Minibinder design against a STAS domain-containing protein

This site on a STAS domain-containing protein from Gammaproteobacteria poses a problem of mixed chemistry. Its largely helical surface sets leucines and alanines among glutamines, a histidine and charged side chains, so a binder must cover nonpolar surface while leaving polar groups with partners or access to water.

Target sequence: MTNRTSFSCGENLDIAHANSMHQRLQKSLQKSAVIELKADKVSKADTAGLQLLAALAIEVTRRGGHLIWKKPSDTLLTTAQQLGLSQALMLENT

Starting minibinder, 86 residues: MDEVRRELRILFDFQIYLFAYLFYRDDGDDEAIEEIKEEMKRFIDKYFLYDDAREYLKEMMEEAKSMTYQEVYEAFNEFLKREFRN

In silico complex, binder last:
């Protein structure tokens, strides 16, 4: 059984919040390579924000883990599809 | 098919590797760090044909060790402006 850790994405997945989000994700990675992402409140997303999460997906995979999405918002799903990142983000497993 | 969209996708994917490196930098062991660096160098060699651009990207990889996410994002965008200005 792999322990998991939870991470709340909040409302904004964009460049303005990316530094703090990167630091928070780094701390989650120190706890587990299986990260449960709560994304029900995501209402703004841009390229930089989704690229950060795609980079997270690469890193959890390297550590033998994966992402688990909880209630990804329509904004998140639509933006990921438009950027061609749905598979890289492991959103197609939900 | 859109050639511009295809070129933007290549650059888009390279940015994701730079951001993954920021995670490795802080927590990766030496072997994992070297593996991602070699993967990024192969990506650079495959998609960037000009020696000056390849050397800049490899130098930016080393400088990214001390940069924030936003700084890496902005540095890459300034590289793009330089490469495609003329």
């Amino acid at each position: 059984m792999t322990n998991r850790t939870s991470f709340s994405c909040g409302e904004n997945l964009d460049i303005a919040h990316a530094n703090s989000m990167h630091q928070r994700l780094q701390k989650s990675l120190q706890k587990s390579a299986v990260i449960e992402l709560k994304a029900d409140k995501v209402s703004k997303a841009d390229t930089a924000g989704l690229q950060l999460l795609a980079a997270l997906a690469i890193e959890v995979t390297r550590r033998g883990g994966h992402l688990i999405w909880k209630k990804p918002s329509d904004t998140l799903l639509t933006t990921a599809q438009q950027l061609g990142l749905s598979q890289a983000l492991m959103l197609e497993n939900t | 098919m859109d050639e511009v969209r295809r070129e933007l996708r290549i650059l888009f994917d390279f940015q994701i590797y730079l951001f993954a490196y920021l995670f490795y930098r802080d927590d990766g062991d030496d072997e994992a760090i070297e593996e991602i660096k070699e993967e990024m160098k192969r990506f650079i060699d495959k998609y960037f044909l000009y020696d000056d651009a390849r050397e800049y990207l490899k130098e930016m990889m080393e400088e990214a060790k001390s940069m924030t996410y936003q700084e890496v994002y902005e540095a890459f965008n300034e590289f793009l402006k330089r490469e495609f200005r003329n």

All structures and outcomes here are computed predictions rather than measurements, and real binding may differ. Each trial mutates the binder and is compared with the running best, initially the starting design. Mutations are carried forward only where stated.

Trial 1, Phe12Tyr, is disfavored by the calculation. In the binder's first helix, Phe12 lies against target Thr47, Gln51, Leu83 and Leu85. The tyrosine variant cannot be placed reliably, so it is only an inference that this partly nonpolar patch accommodates a hydroxyl poorly.

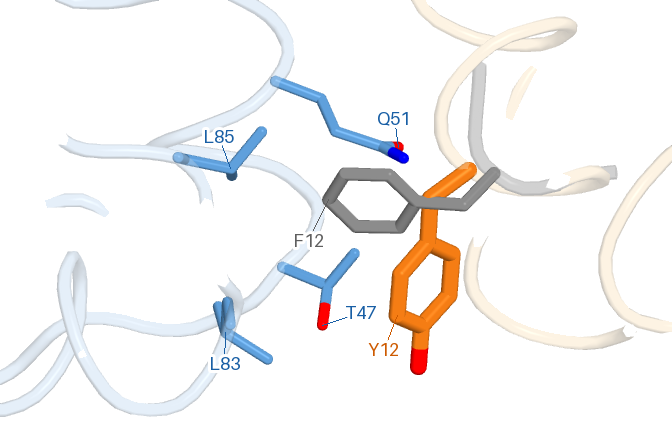
Phe12Tyr beside target Thr47, Gln51, Leu83 and Leu85, with the old side chain gray, the new one orange and target residues blue. Throughout, dashed lines are the polar contacts of just the one model drawn; only those that persist from model to model count as bonds in the text.

Trial 2 makes Phe19Asn/Arg25Val, and the predicted effect is strongly negative. Both positions are in helix 1, where Phe19 rests on target Gln51 and Arg25 grazes target His22. The variant has no dependable binding geometry, and the loss cannot be assigned to either mutation.

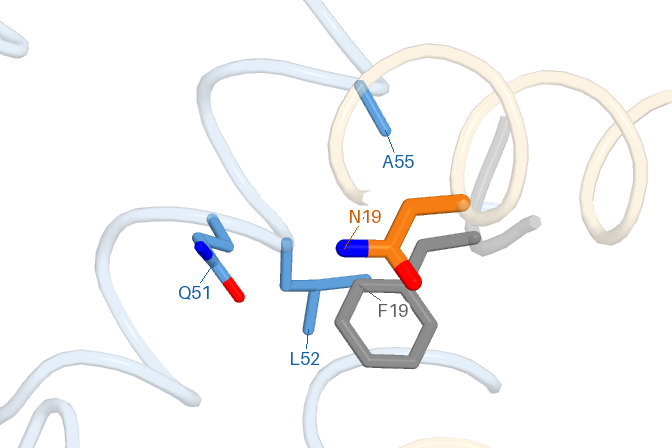
Phe19Asn with target Gln51, Leu52 and Ala55.

In trial 3, Tyr24Ser has a large positive predicted effect and enters the running best. The helix 1 tyrosine presses against target Glu59 and Arg62 and hydrogen-bonds to both, whereas serine keeps only the bond to Glu59. A small hydroxyl side chain may suit this charged patch because it offers a partner without the bulk of a ring, letting the helix settle closer.

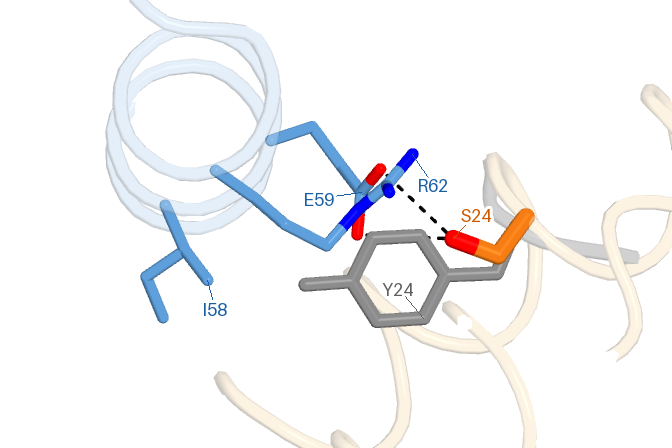
Tyr24Ser with target Ile58, Glu59 and Arg62.

The calculation strongly disfavors trial 4, Ile16Thr/Ala20Val. In helix 1, Thr16 retains isoleucine's contacts with target Ala54 and Ala55 but loses Gln51, while Val20 meets target Ala55 and Ile58 as alanine does. Binder Arg9 also loses its hydrogen bonds to the target backbone, and binder Phe12 leaves target Thr47. Added polarity at 16 or added bulk at 20 could be displacing the helix.

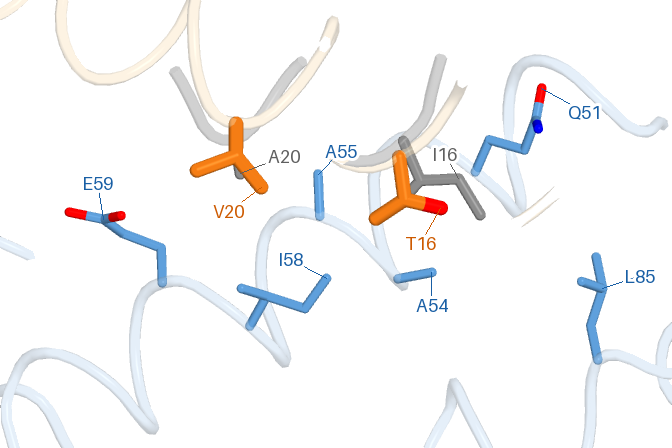
Ile16Thr/Ala20Val with target Gln51, Ala54, Ala55 and Ile58.

Trial 5, Leu22Ile/Phe23Tyr, has a strongly negative predicted effect. Leu22 in helix 1 brushes target His22 and Gln26, and isoleucine makes no lasting contact. Binder Phe23 occupies a pocket that includes target Leu25, Leu29, Leu52, Ala55 and Leu56. Tyrosine stays there and hydrogen-bonds to the Leu52 backbone, but gives up Leu25 and a backbone bond to target Gln26. This trial alone cannot separate the two mutations.

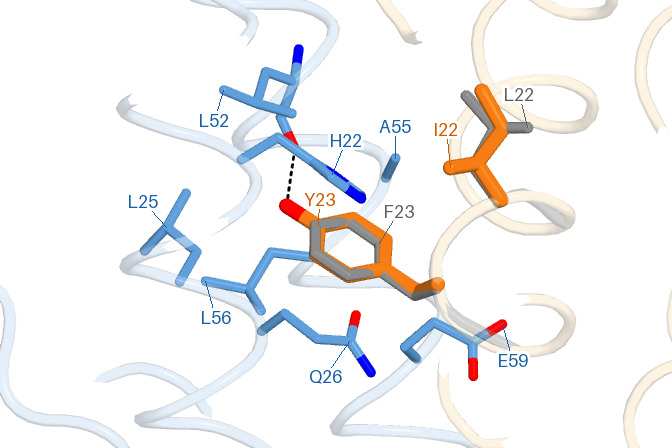
Leu22Ile/Phe23Tyr with target His22, Leu25, Gln26, Leu52 and Leu56.

Trial 6 introduces Leu22Ser/Tyr69Phe, which the calculation disfavors. Ser22 gains a hydrogen bond to target His22. In helix 4, Phe69 still touches target Ala18 and Leu52, but lacks tyrosine's hydrogen bonds to the backbone of target Ala48 and Leu52. The cost may come from those bonds or from removing the binder's leucine.

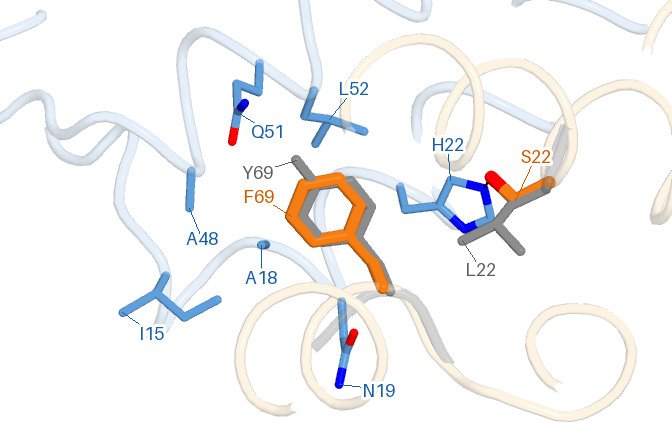
Leu22Ser/Tyr69Phe with target Ala18, His22, Ala48 and Leu52.

For trial 7, Phe23Tyr alone, the predicted effect is neutral. Tyrosine again bonds to the target Leu52 backbone while touching less of the pocket. Elsewhere, binder Phe19 gains target Ile15 and Leu52, and binder Ser24 loses its bond to target Glu59, so gains and losses may cancel. This points to Leu22Ile, alone or in combination, as the problem in trial 5.

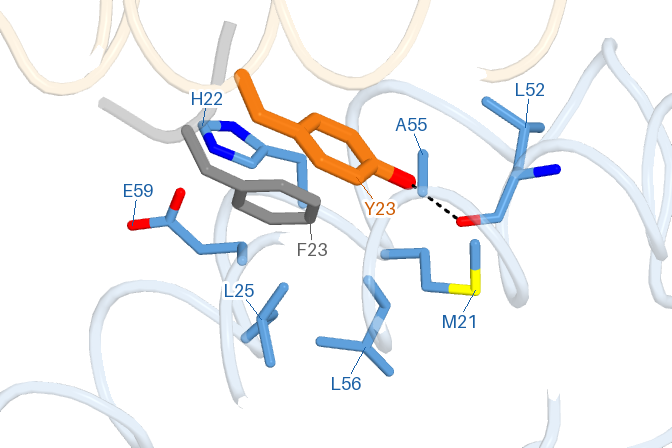
Phe23Tyr with target His22, Leu25, Leu52, Ala55 and Leu56.

Trial 8, Ala32Gly/Gln70Lys, is favored by the calculation, and both mutations are carried forward. Glycine in helix 2 gives up most of alanine's contact with target Arg62. Lys70 in helix 4, like glutamine, lies against target Ile15 and bonds through its backbone to target Asn19. Binder Ser24 gains a hydrogen bond to Arg62, perhaps because the arginine has more room, though neither mutation can be credited separately.

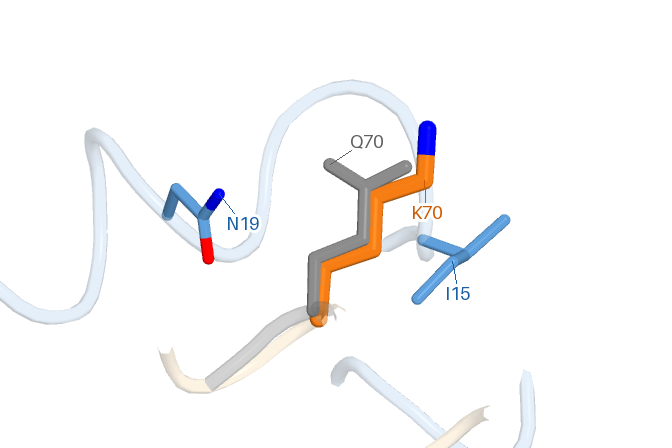
Gln70Lys with target Ile15 and Asn19.

With Phe23Glu in trial 9, the predicted effect is strongly negative. The phenyl ring is removed from the target's leucine-rich pocket, and no reliable complex emerges. Burying a carboxylate there would probably strip it of water with little compensation.

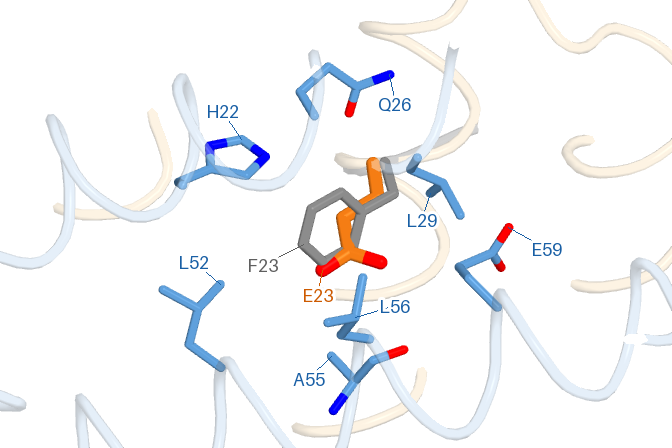
Phe23Glu, overlaid on the earlier design's pose, with target Leu29, Leu52, Ala55 and Leu56.

Trial 10, Tyr69Trp, is disfavored by the calculation. Tryptophan covers the same target residues, Ala18, His22, Ala48 and Leu52, but loses the hydrogen bonds to the Ala48 and Leu52 backbone and its own backbone bond to target Asn19. Binder Tyr73 also leaves target Thr47, suggesting that the larger ring shifts helix 4.

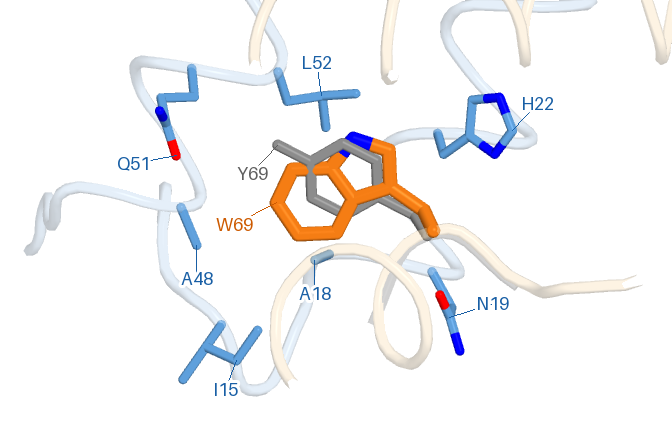
Tyr69Trp with target Ala18, Asn19, His22, Ala48 and Leu52.

In trial 11, Asp27Thr leaves the prediction essentially unchanged. The helix 1 aspartate hydrogen-bonds to target Gln30 and forms a salt bridge with target Arg63, while threonine touches the former and hydrogen-bonds to the latter. Binder Asp29 takes up a salt bridge with Arg63, which may compensate, although it also approaches the like charge of target Glu59.

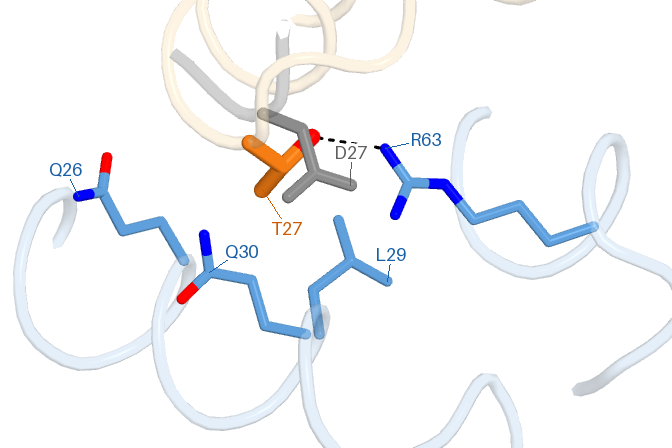
Asp27Thr with target Gln26, Gln30 and Arg63.

Trial 12 makes Phe19Leu/Leu22Gln, with a negative predicted effect. Phe19 rests on target Gln51 and Leu22 on target His22, but their replacements only skim the surface, and binder Ala20 loses target Glu59. Looser packing along helix 1 is a plausible cause, to which either mutation may contribute.

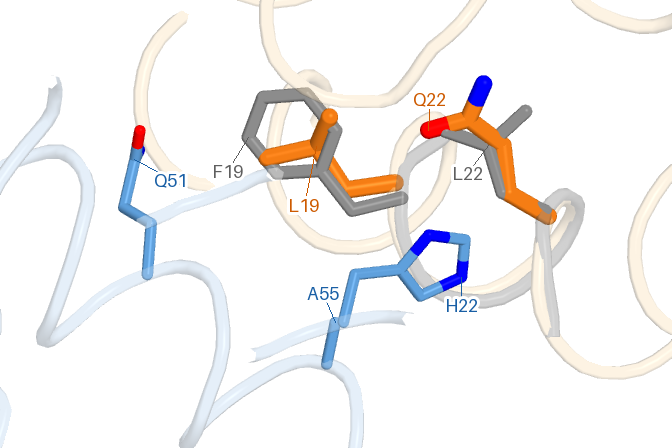
Phe19Leu/Leu22Gln with target His22, Gln51 and Ala55.

Arg9Met/Leu22Gly, in trial 13, is strongly disfavored by the calculation. Arg9 in helix 1 donates hydrogen bonds to the backbone of target Leu83 and Gly84. Methionine cannot do so and finds no stable contact. Glycine at 22 gives up most of the contact with target His22 and may also weaken the helix, so both mutations are suspect.

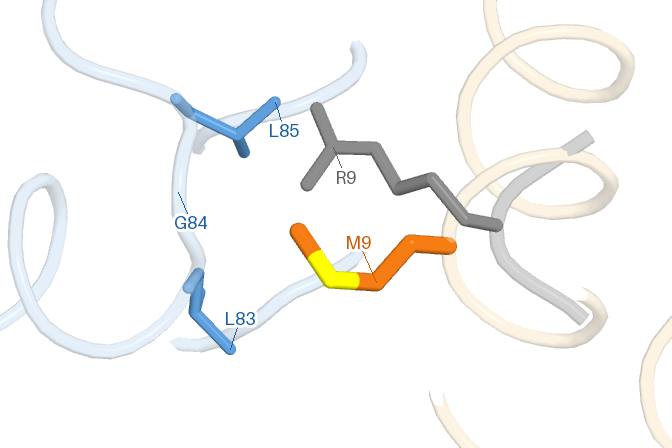
Arg9Met with target Leu83, Gly84 and Leu85.

Trial 14, Glu35Asp, is neutral in the calculation. The helix 2 glutamate forms a salt bridge with target Arg62, which the shorter aspartate scarcely reaches. The bridge seems to contribute little, as is common for charge pairs that compete with water.

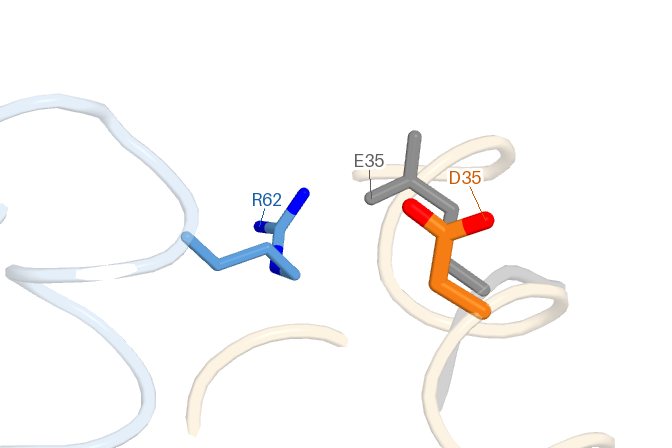
Glu35Asp with target Arg62.

For Leu22Phe in trial 15, the predicted effect is negative. Both side chains lie against target His22. Binder Asp26 gains a hydrogen bond to that histidine, while target Glu59 loses contact with binder Ala20 and comes near the like charge of binder Asp29. These mixed changes do not clearly explain the result.

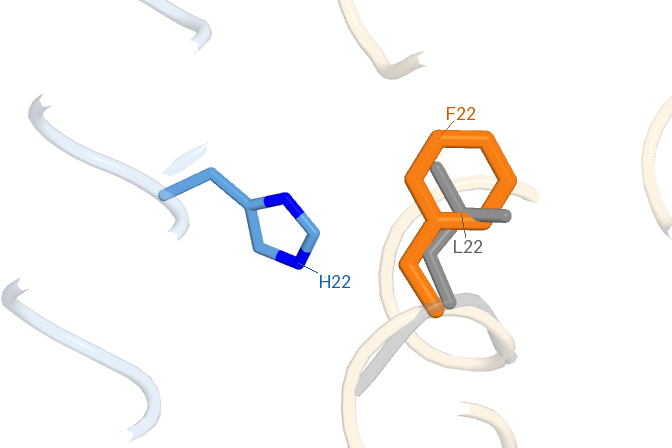
Leu22Phe with target His22.

The calculation disfavors trial 16, Phe23Leu/Glu35Asp. Leucine remains in the pocket but no longer reaches target Leu25, Gln26 or Leu29, and the backbone bond to Gln26 disappears. Asp35 here keeps the salt bridge with target Arg62. Since Glu35Asp alone is neutral, incomplete filling of the pocket is the likelier cause.

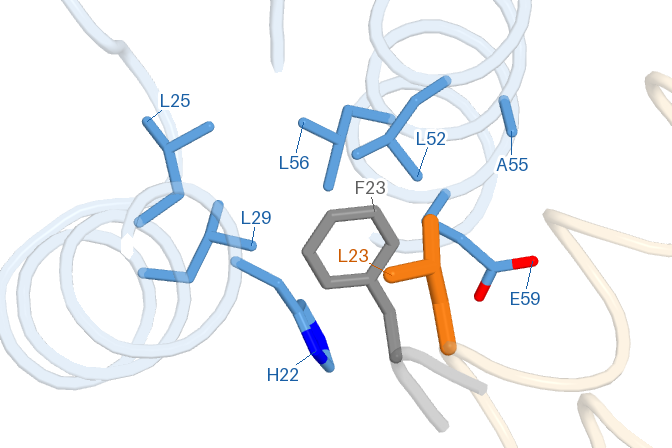
Phe23Leu with target Leu25, Leu29, Leu52 and Leu56.

Trial 17, Gln15Glu/Tyr69Val, has a positive predicted effect and becomes the running best. Glu15 in helix 1 keeps glutamine's hydrogen bond to target Gln51 and adds packing against it. Val69 retains target His22, Leu52 and the backbone bond to Asn19, but gives up target Ala18 and Ala48 and the hydroxyl's bonds. Binder Phe19 now reaches target Leu52, and binder Asp26 bonds to target His22. A better acceptor for Gln51 or a closer fit around valine could account for the gain.

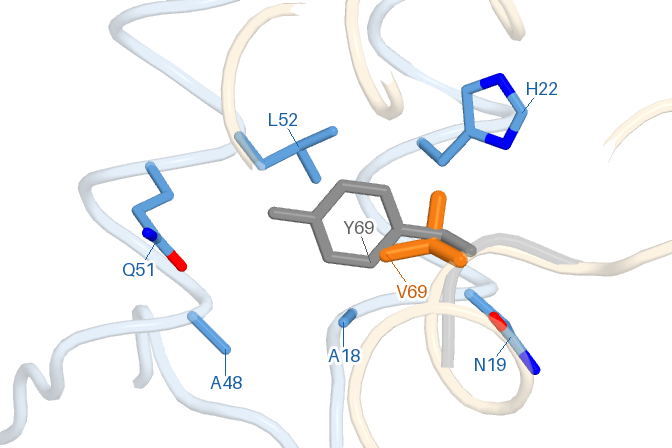
Tyr69Val with target Ala18, Asn19, His22, Ala48 and Leu52.

In trial 18, Phe12Asn is disfavored by the calculation. The small polar side chain abandons target Thr47, Leu83 and Leu85 and only grazes Gln51. Binder Arg9 and Glu15 lose their hydrogen bonds to the target too, suggesting that the ring positions this stretch of helix 1.

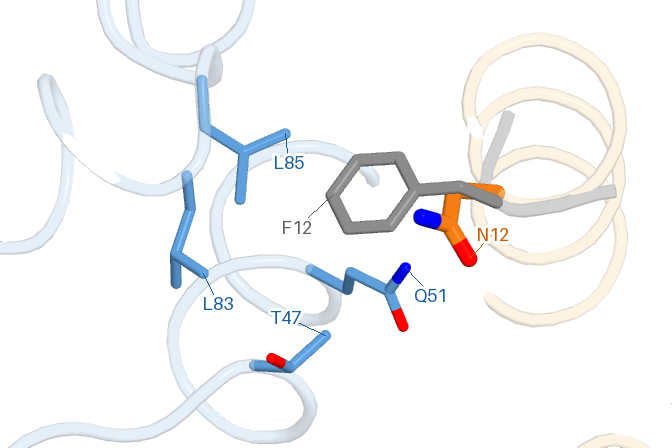
Phe12Asn with target Thr47, Gln51, Leu83 and Leu85.

Trial 19 makes Phe19Asn/Thr68Asn, and the predicted effect is neutral. Binder Asn19 only brushes target Gln51 and Leu52, where phenylalanine packs. In a binder loop, Asn68 stays against target Asn19 without threonine's hydrogen bond. The contacts do not explain this tolerance, but it suggests that the loss in trial 2 depends on Arg25Val or on the earlier sequence background.

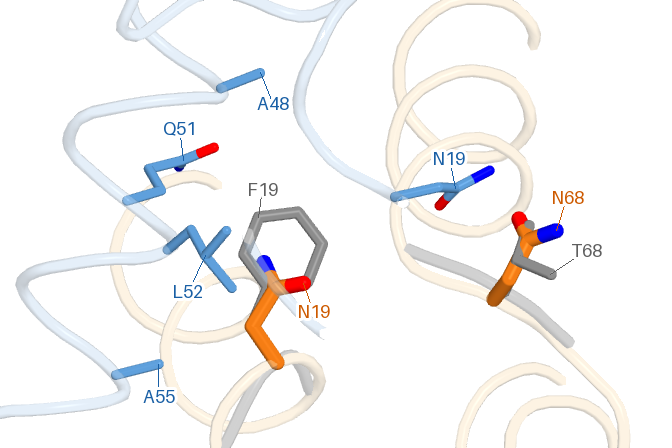
Phe19Asn/Thr68Asn with target Asn19, Gln51, Leu52 and Ala55.

The overall best is the design from trial 17, carrying Gln15Glu/Tyr24Ser/Ala32Gly/Tyr69Val/Gln70Lys. The calculation strongly favors it over the start and predicts its interface with confidence.

Final sequence: MDEVRRELRILFDFEIYLFAYLFSRDDGDDEGIEEIKEEMKRFIDKYFLYDDAREYLKEMMEEAKSMTVKEVYEAFNEFLKREFRN

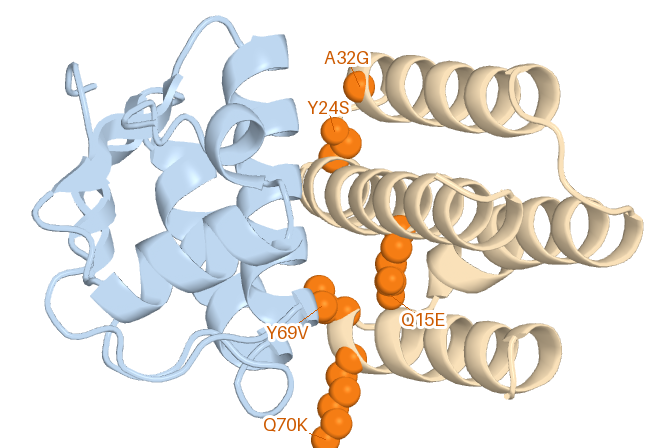
The final complex, with the target pale blue, the binder pale orange and side chains that differ from the start as orange spheres.

The predictions favor a binder anchored by two aromatic rings on helix 1: Phe12 against target Thr47, Gln51, Leu83 and Leu85, and Phe23 in the leucine-rich pocket. Tyrosine is tolerated at 23 as a single change, but glutamate and probably leucine are best avoided there, as are tyrosine and asparagine at 12. The favored designs also keep binder Arg9 as a donor to the target backbone, and Ile16 and a small Ala20 over target Ala55, although the evidence for these comes from paired mutations. Every variant that replaces binder Leu22 is disfavored, with only phenylalanine tested alone.

Facing target Glu59 and Arg62, the predictions clearly prefer a small serine to tyrosine at binder position 24. They also favor, as pairs, Gly32 with Lys70, and an accepting Glu15 with a compact Val69, while bulky tryptophan at 69 is disfavored. Both 69 and 70 hold target Asn19 through their backbones in the best design. Binder positions 27 and 35, which face the target's arginines, tolerate the modest polar changes tried.